User: The target is a putative phosphotransferase enzyme IIB component from the Terrabacteria group: MIVLARVDDRLIHGLVAVAWTSHLAPETILVANDAVANDEMKKNVMKLAKPAGVKLFIKTRDAAAKALNNPINDGKRIFLVTETVEDAAYVHGLLVHPFDTLNIGTAGIKKRPGEEYITTIPQVYMTKRDFEFAEQLHGAGVEVFCQANPTLERLEYSGIEKLF

The starting minibinder is: SNEDFEVTDKDMFSIINGYEKQYPHNPDMMEVLRLLKQATPAIRKKHLLIAVMIIEKYAEDEKKLNAGARILAIMIEKAMQ

Co-folded model of the target and the binder:
């Protein structure tokens, strides 16, 4: 069971990872990211940053979807993490039993030159392209919200939509 | 199913070696990395995580990066006493 899908442009980092893991109490963190799955240095840094008491798996987006579709994992509490809203939408479209909830936790911290970013909440900077994927997920029945930390206020999809 | 990913000393030295390649001309960072290589595994794990956090936060602010590295070096030396 995917207890939360979260977008974080740094995937697993610092106290944010600890806060969400304490809040969700997952068995497993599953990072779905093609670049990281193929980069030993980045994988080792994530292994180091892993909160205590949880398992960590780092997979390509396709491999993550295959693992999530495997019935042997149905009883496992899984925290799914992607780098972008697009990656979350990509995985969602491959799932037999897709997640119903998407947290957008950090985005657009490292901004690309020439792209326009809209601040939804502090530390969440979304492009129009990010919103289009969020809209796609919302249209597919996913509860989409921005929240950086479990103790902070949420910005619901209706509030996100008004900014675009 | 996939194996649980636990960090090993081999993984930590791979990270340290990667940072040596990234910061070869940064004496504050190189001192941290040297001390991390000398530390026990428990001290290494804790302080390498702090190094990662400093780098993630201050990678584009050389003054803050270097100040963080100097403080971390003191912390590691104290932990090794």
């Amino acid at each position: 069971m995917i207890v939360l899908a979260r977008v974080d442009d740094r995937l697993i980092h610092g106290l944010v990872a600890v806060a969400w893991t304490s809040h969700l109490a997952p068995e497993t963190i599953l990072v779905a990211n093609d670049a990281v799955a193929n980069d030993e240095m980045k994988k080792n840094v994530m292994k180091l940053a892993k909160p205590a008491g949880v398992k960590l798996f780092i997979k390509t987006r396709d491999a993550a979807a295959k693992a999530l579709n495997n019935p042997i994992n149905d009883g496992k509490r899984i925290f799914l993490v992607t780098e972008t809203v697009e990656d979350a939408a990509y995985v969602h479209g491959l799932l037999v039993h897709p997640f119903d909830t998407l947290n957008i936790g950090t985005a657009g911290i490292k901004k690309r030159p020439g792209e326009e970013y809209i601040t939804t909440i502090p530390q969440v900077y979304m492009t129009k392209r990010d919103f289009e994927f969020a809209e796609q997920l919302h249209g597919a029945g996913v509860e989409v919200f921005c929240q950086a930390n479990p103790t902070l206020e949420r910005l619901e999809y209706s509030g996100i939509e008004k900014l675009f | 199913s996939n194996e649980d990913f636990e960090v090993t000393d081999k993984d930590m030295f791979s990270i340290i070696n990667g940072y040596e390649k990234q910061y070869p001309h940064n004496p504050d960072m190189m001192e941290v990395l040297r001390l991390l290589k000398q530390a026990t595994p428990a001290i290494r794990k804790k302080h390498l995580l702090i190094a990662v956090m400093i780098i993630e936060k201050y990678a584009e602010d050389e003054k803050k990066l270097n100040a963080g590295a100097r403080i971390l070096a003191i912390m590691i030396e104290k932990a090794m006493q």

How does it sit?

Advisor: All structures and binding outcomes here are computational predictions, not measurements. The binder's Val7, Met12, Ile15, Lys45, Leu48 and Leu49 gather around the target's own Leu48, on a helix. Binder Asp11 forms a salt bridge with target Lys47, while the binder's N-terminal loop lies against a target strand at Lys55 and Leu56.

User: What do the binder edits Val7Ile and Asp11Glu do?

Advisor: They give a predicted gain, and this design becomes the parent. Ile7, in the loop, keeps valine's contacts with target Lys47 and Leu48. Glu11, in the first helix, retains the salt bridge and contact with target Asn44, and now also rests against Lys47. Slightly larger side chains may fit better, though neither edit is tested alone.

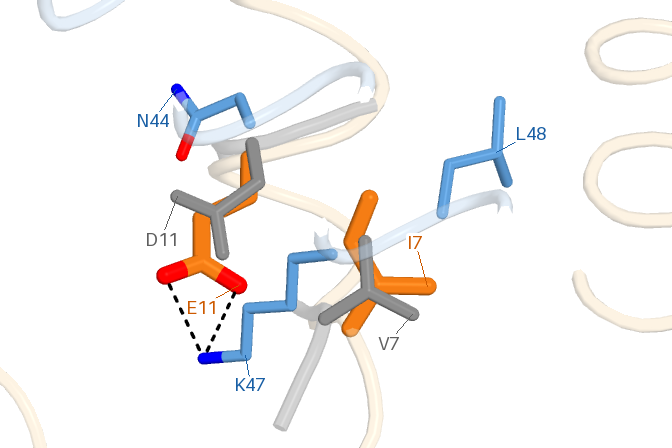
Val7Ile and Asp11Glu, old side chains gray and new ones orange, with target Asn44, Lys47 and Leu48 in blue. In every panel, a dashed line is a polar contact in that particular model; the description keeps to bonds found in a majority of the models.

User: What about Asp4Glu?

Advisor: It is predicted to be neutral. In the parent, Asp4 touches target Lys55 and pairs with the charge of Lys50. Glutamate trades these for contact with target Lys47.

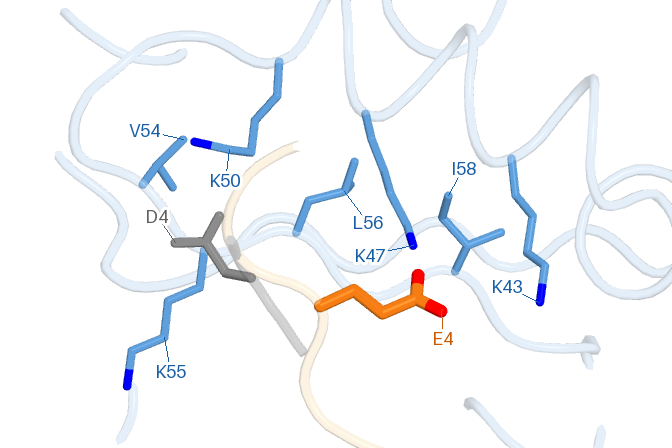
Asp4Glu near target Lys47, Lys50 and Lys55.

User: And Phe5Met?

Advisor: The prediction is essentially unchanged. Both side chains only graze target Lys47 and Lys50 from the loop.

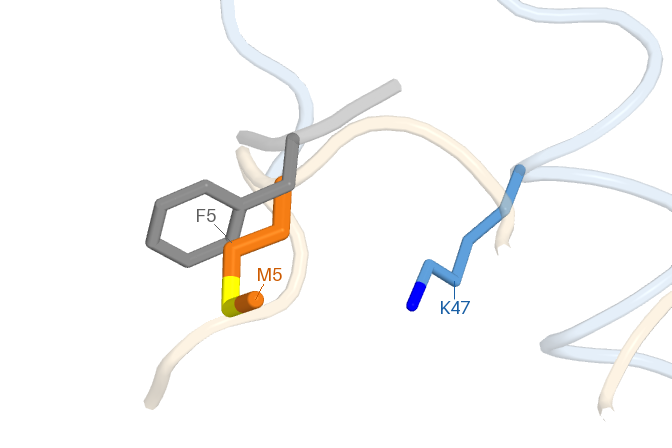
Phe5Met beside target Lys47.

User: How does Asp4Thr fare?

Advisor: It is predicted to be neutral. Threonine gives up the lysine contacts, salt bridge included, and leans on target Phe57 in the strand.

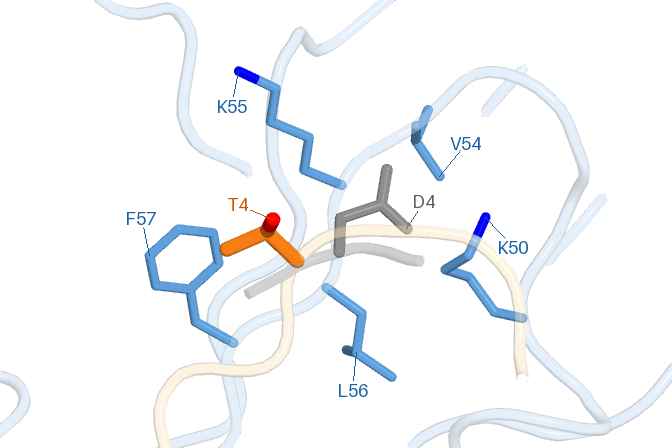
Asp4Thr with target Lys50, Lys55 and Phe57.

User: Asn2Val together with Asp4Val?

Advisor: Neither gain nor loss is predicted. Binder position 2 still just brushes target Phe57, and Val4 only skims Lys50 and Leu56. The Asp4 salt bridge appears dispensable.

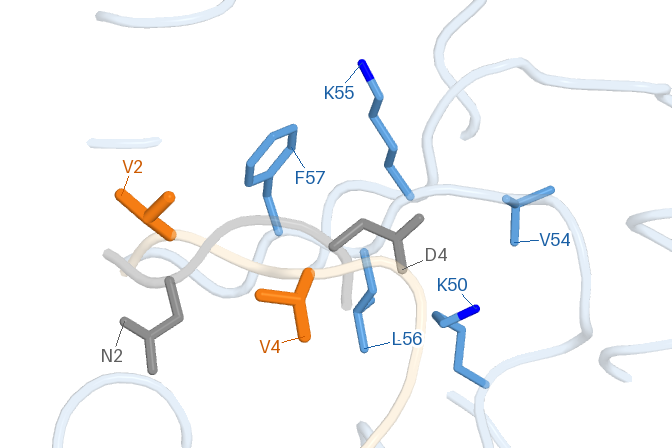
Asn2Val and Asp4Val near target Lys50, Leu56 and Phe57.

User: What happens with Ile7Gln and Glu11Tyr?

Advisor: There is a large predicted loss. Gln7 loses hold of target Lys47 and Leu48, while Tyr11 touches Asn44 and Lys47 but cannot form a salt bridge. The binder shifts, and new contacts from its Met12, Ser14 and Lys45 do not compensate. Lost hydrophobic packing, lost charge pairing or both could be responsible.

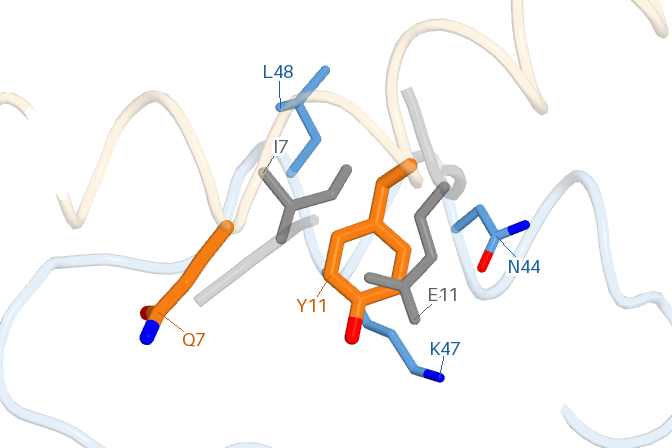
Ile7Gln and Glu11Tyr with target Asn44, Lys47 and Leu48.

User: And Glu3Asp with Glu60Asp?

Advisor: The pair is predicted to be neutral. Either acid at binder position 3 lies against target Phe57. Position 60, in another loop, loses only a faint contact with target Lys110.

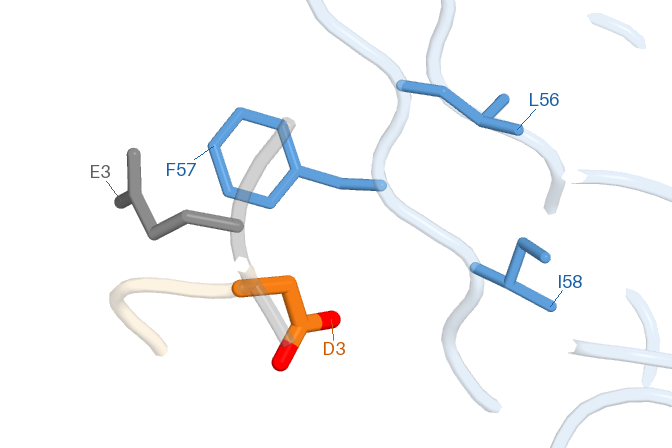
Glu3Asp beside target Leu56, Phe57 and Ile58.

User: What does Glu3Gly do?

Advisor: It makes little predicted difference. Contact with target Phe57 goes, leaving a light touch on Lys55, so this side chain seems to contribute little.

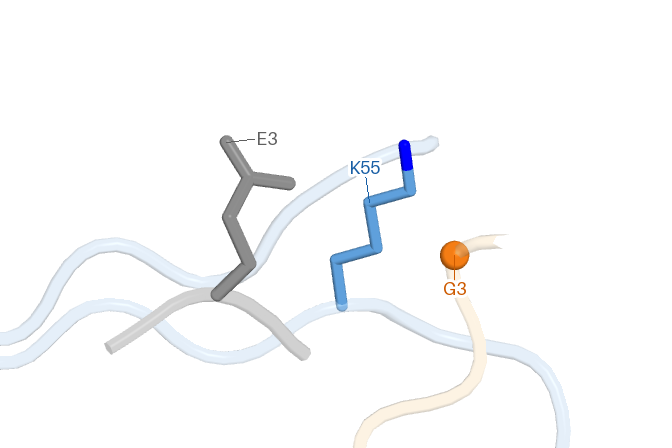
Glu3Gly near target Lys55, with the old binder overlaid on the new pose.

User: How about Ile7Met?

Advisor: It is predicted to be deleterious. Methionine keeps target Lys47 and Leu48 and also reaches Asn44, which gains a hydrogen bond from binder Ser14. The contacts do not explain the loss; perhaps branched isoleucine fits better than a flexible chain.

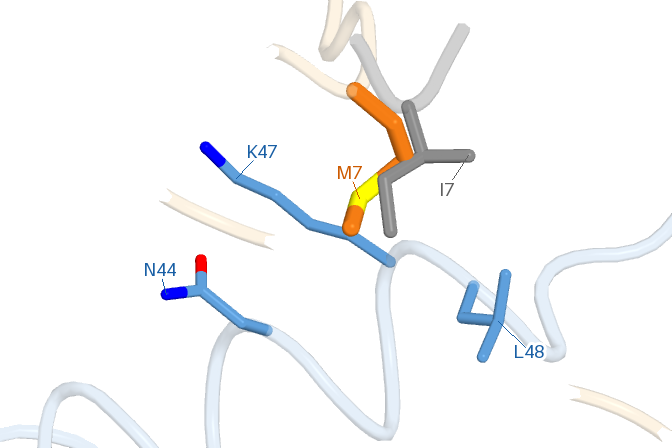
Ile7Met with target Asn44, Lys47 and Leu48.

User: Ile15Val with Glu56Asp?

Advisor: This design shows a predicted loss. In the first helix, the smaller Val15 keeps target Asn44 and Val45 but no longer reaches Met41 or Leu48. In the third helix, Asp56 forms a salt bridge with target Arg10, which Glu56 only grazes. Either edit could carry the cost.

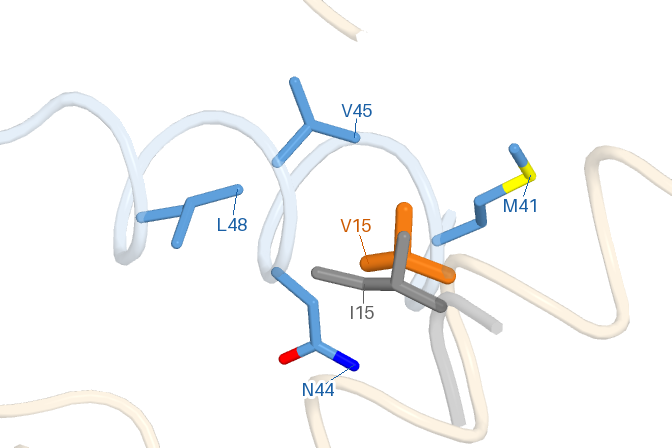
Ile15Val among target Met41, Asn44, Val45 and Leu48.

User: And Ile15Val with Asp4Gln?

Advisor: That combination is predicted to be neutral. Val15 sheds the same contacts, and Gln4 loses the salt bridge, just brushing target Lys55. Valine thus seems tolerable, which hints that Glu56Asp contributes to the previous loss.

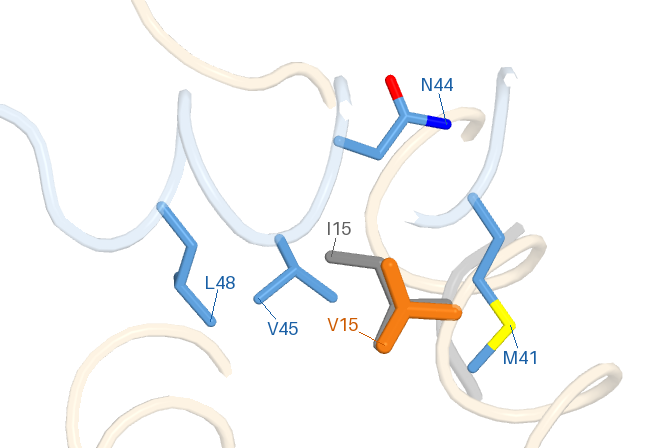
Ile15Val facing target Met41, Asn44, Val45 and Leu48.

User: What about Asp4Gly and Ser14Ala?

Advisor: They are predicted to be beneficial, and both pass into the new parent. Gly4 replaces the lysine contacts with a hydrogen bond between its backbone and that of target Leu56, and binder Asn2 gains a backbone hydrogen bond to target Lys47. Glycine's flexibility may let the loop settle against the strand. Ala14, in the first helix, scarcely meets target Met41 and Asn44, much like serine.

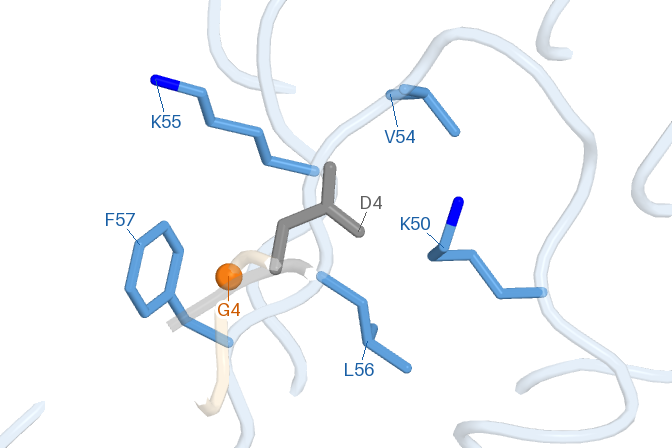
Asp4Gly with target Lys50, Lys55 and Leu56.

User: How do Glu3Asp and Ala14Ser compare with that parent?

Advisor: They are predicted to be neutral. Asp3 stays against target Phe57 but lacks the salt bridge Glu3 now makes with target Lys43. Ser14 remains peripheral, and its harmless return points to Gly4 as the likelier source of the preceding gain.

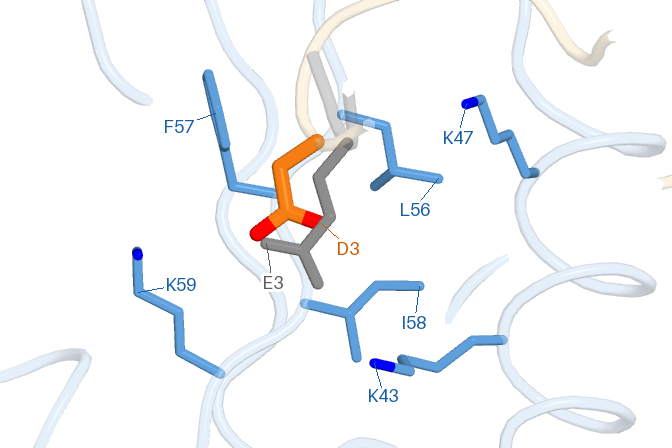
Glu3Asp near target Lys43 and Phe57.

User: And Leu48Tyr in the binder?

Advisor: It brings a large predicted loss. The parent's leucine, in the third helix, nestles against target Leu48; with tyrosine, the binder cannot be placed reliably. The bulkier, more polar ring probably does not fit there.

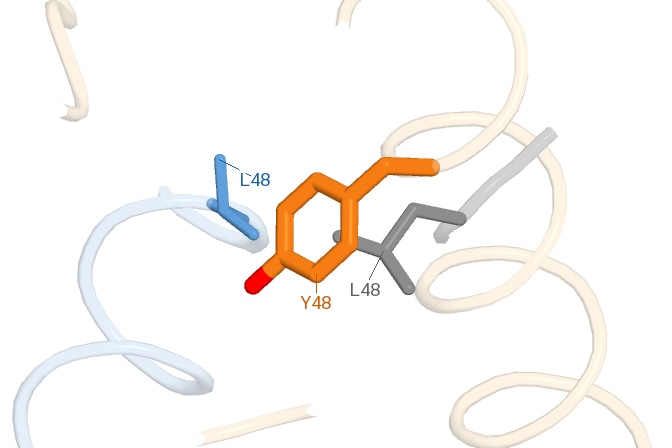
Binder Leu48Tyr opposite target Leu48.

User: What does Phe5Gly do?

Advisor: It yields a predicted gain and is carried forward. Phe5 only skims target Lys47 and Lys50, and Gly5 only Lys50, so contacts offer no clear explanation. Removing a little-used ring may help the loop relax.

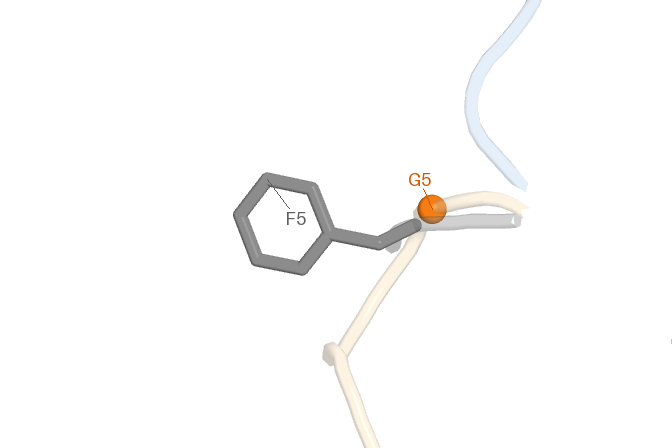
Phe5Gly, with no target residue near enough to draw.

User: How about Leu49Ile?

Advisor: No real change is predicted. This third-helix position keeps its contact with target Leu48 while losing Ala49.

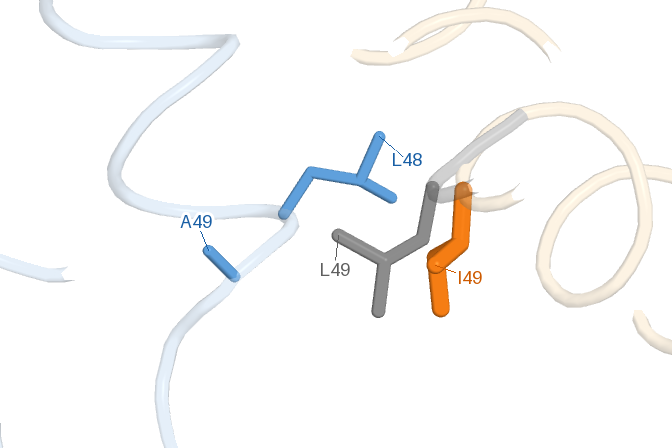
Leu49Ile beside target Leu48 and Ala49.

User: And Ala14Ser with Asn17Ser?

Advisor: These first-helix edits are predicted to be neutral. Position 14 still grazes target Met41 and Asn44, and neither residue at 17 makes lasting contact.

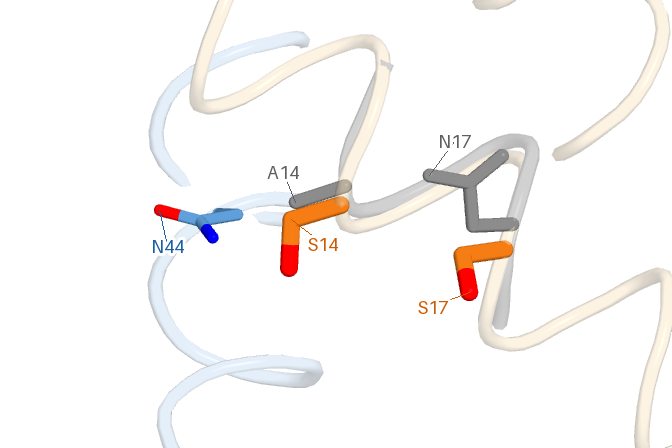
Ala14Ser and Asn17Ser with target Asn44.

User: Which design is best overall?

Advisor: The one carrying Asp4Gly, Phe5Gly, Val7Ile, Asp11Glu and Ser14Ala, a large predicted gain over the start with a confidently modelled interface: SNEGGEITDKEMFAIINGYEKQYPHNPDMMEVLRLLKQATPAIRKKHLLIAVMIIEKYAEDEKKLNAGARILAIMIEKAMQ

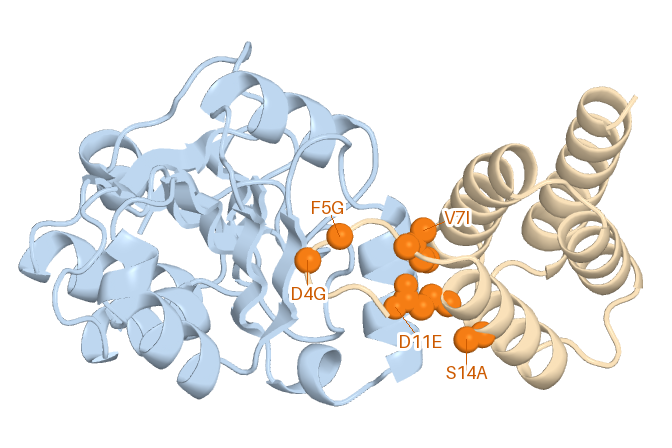
The final complex, target pale blue and binder pale orange, with side chains that differ from the start as orange spheres.

User: What does this target want from a binder?

Advisor: The predictions favor aliphatic side chains around target Leu48, supplied by binder Ile7, Ile15, Leu48 and Leu49, with Tyr19 and Val52 covering target Met41 and Val45. Acids border this patch: binder Glu11, Glu6 and Glu56 pair with target Lys47, Lys50 and Arg10, respectively. Glycines are favored at binder positions 4 and 5, where the loop's backbone bonds to the target strand, while positions 3 and 14 tolerate the changes tried.

The edits to avoid are tyrosine at binder position 48, methionine at 7, shortening 15 and 56 together, and giving up both the hydrophobic residue at 7 and the acid at 11.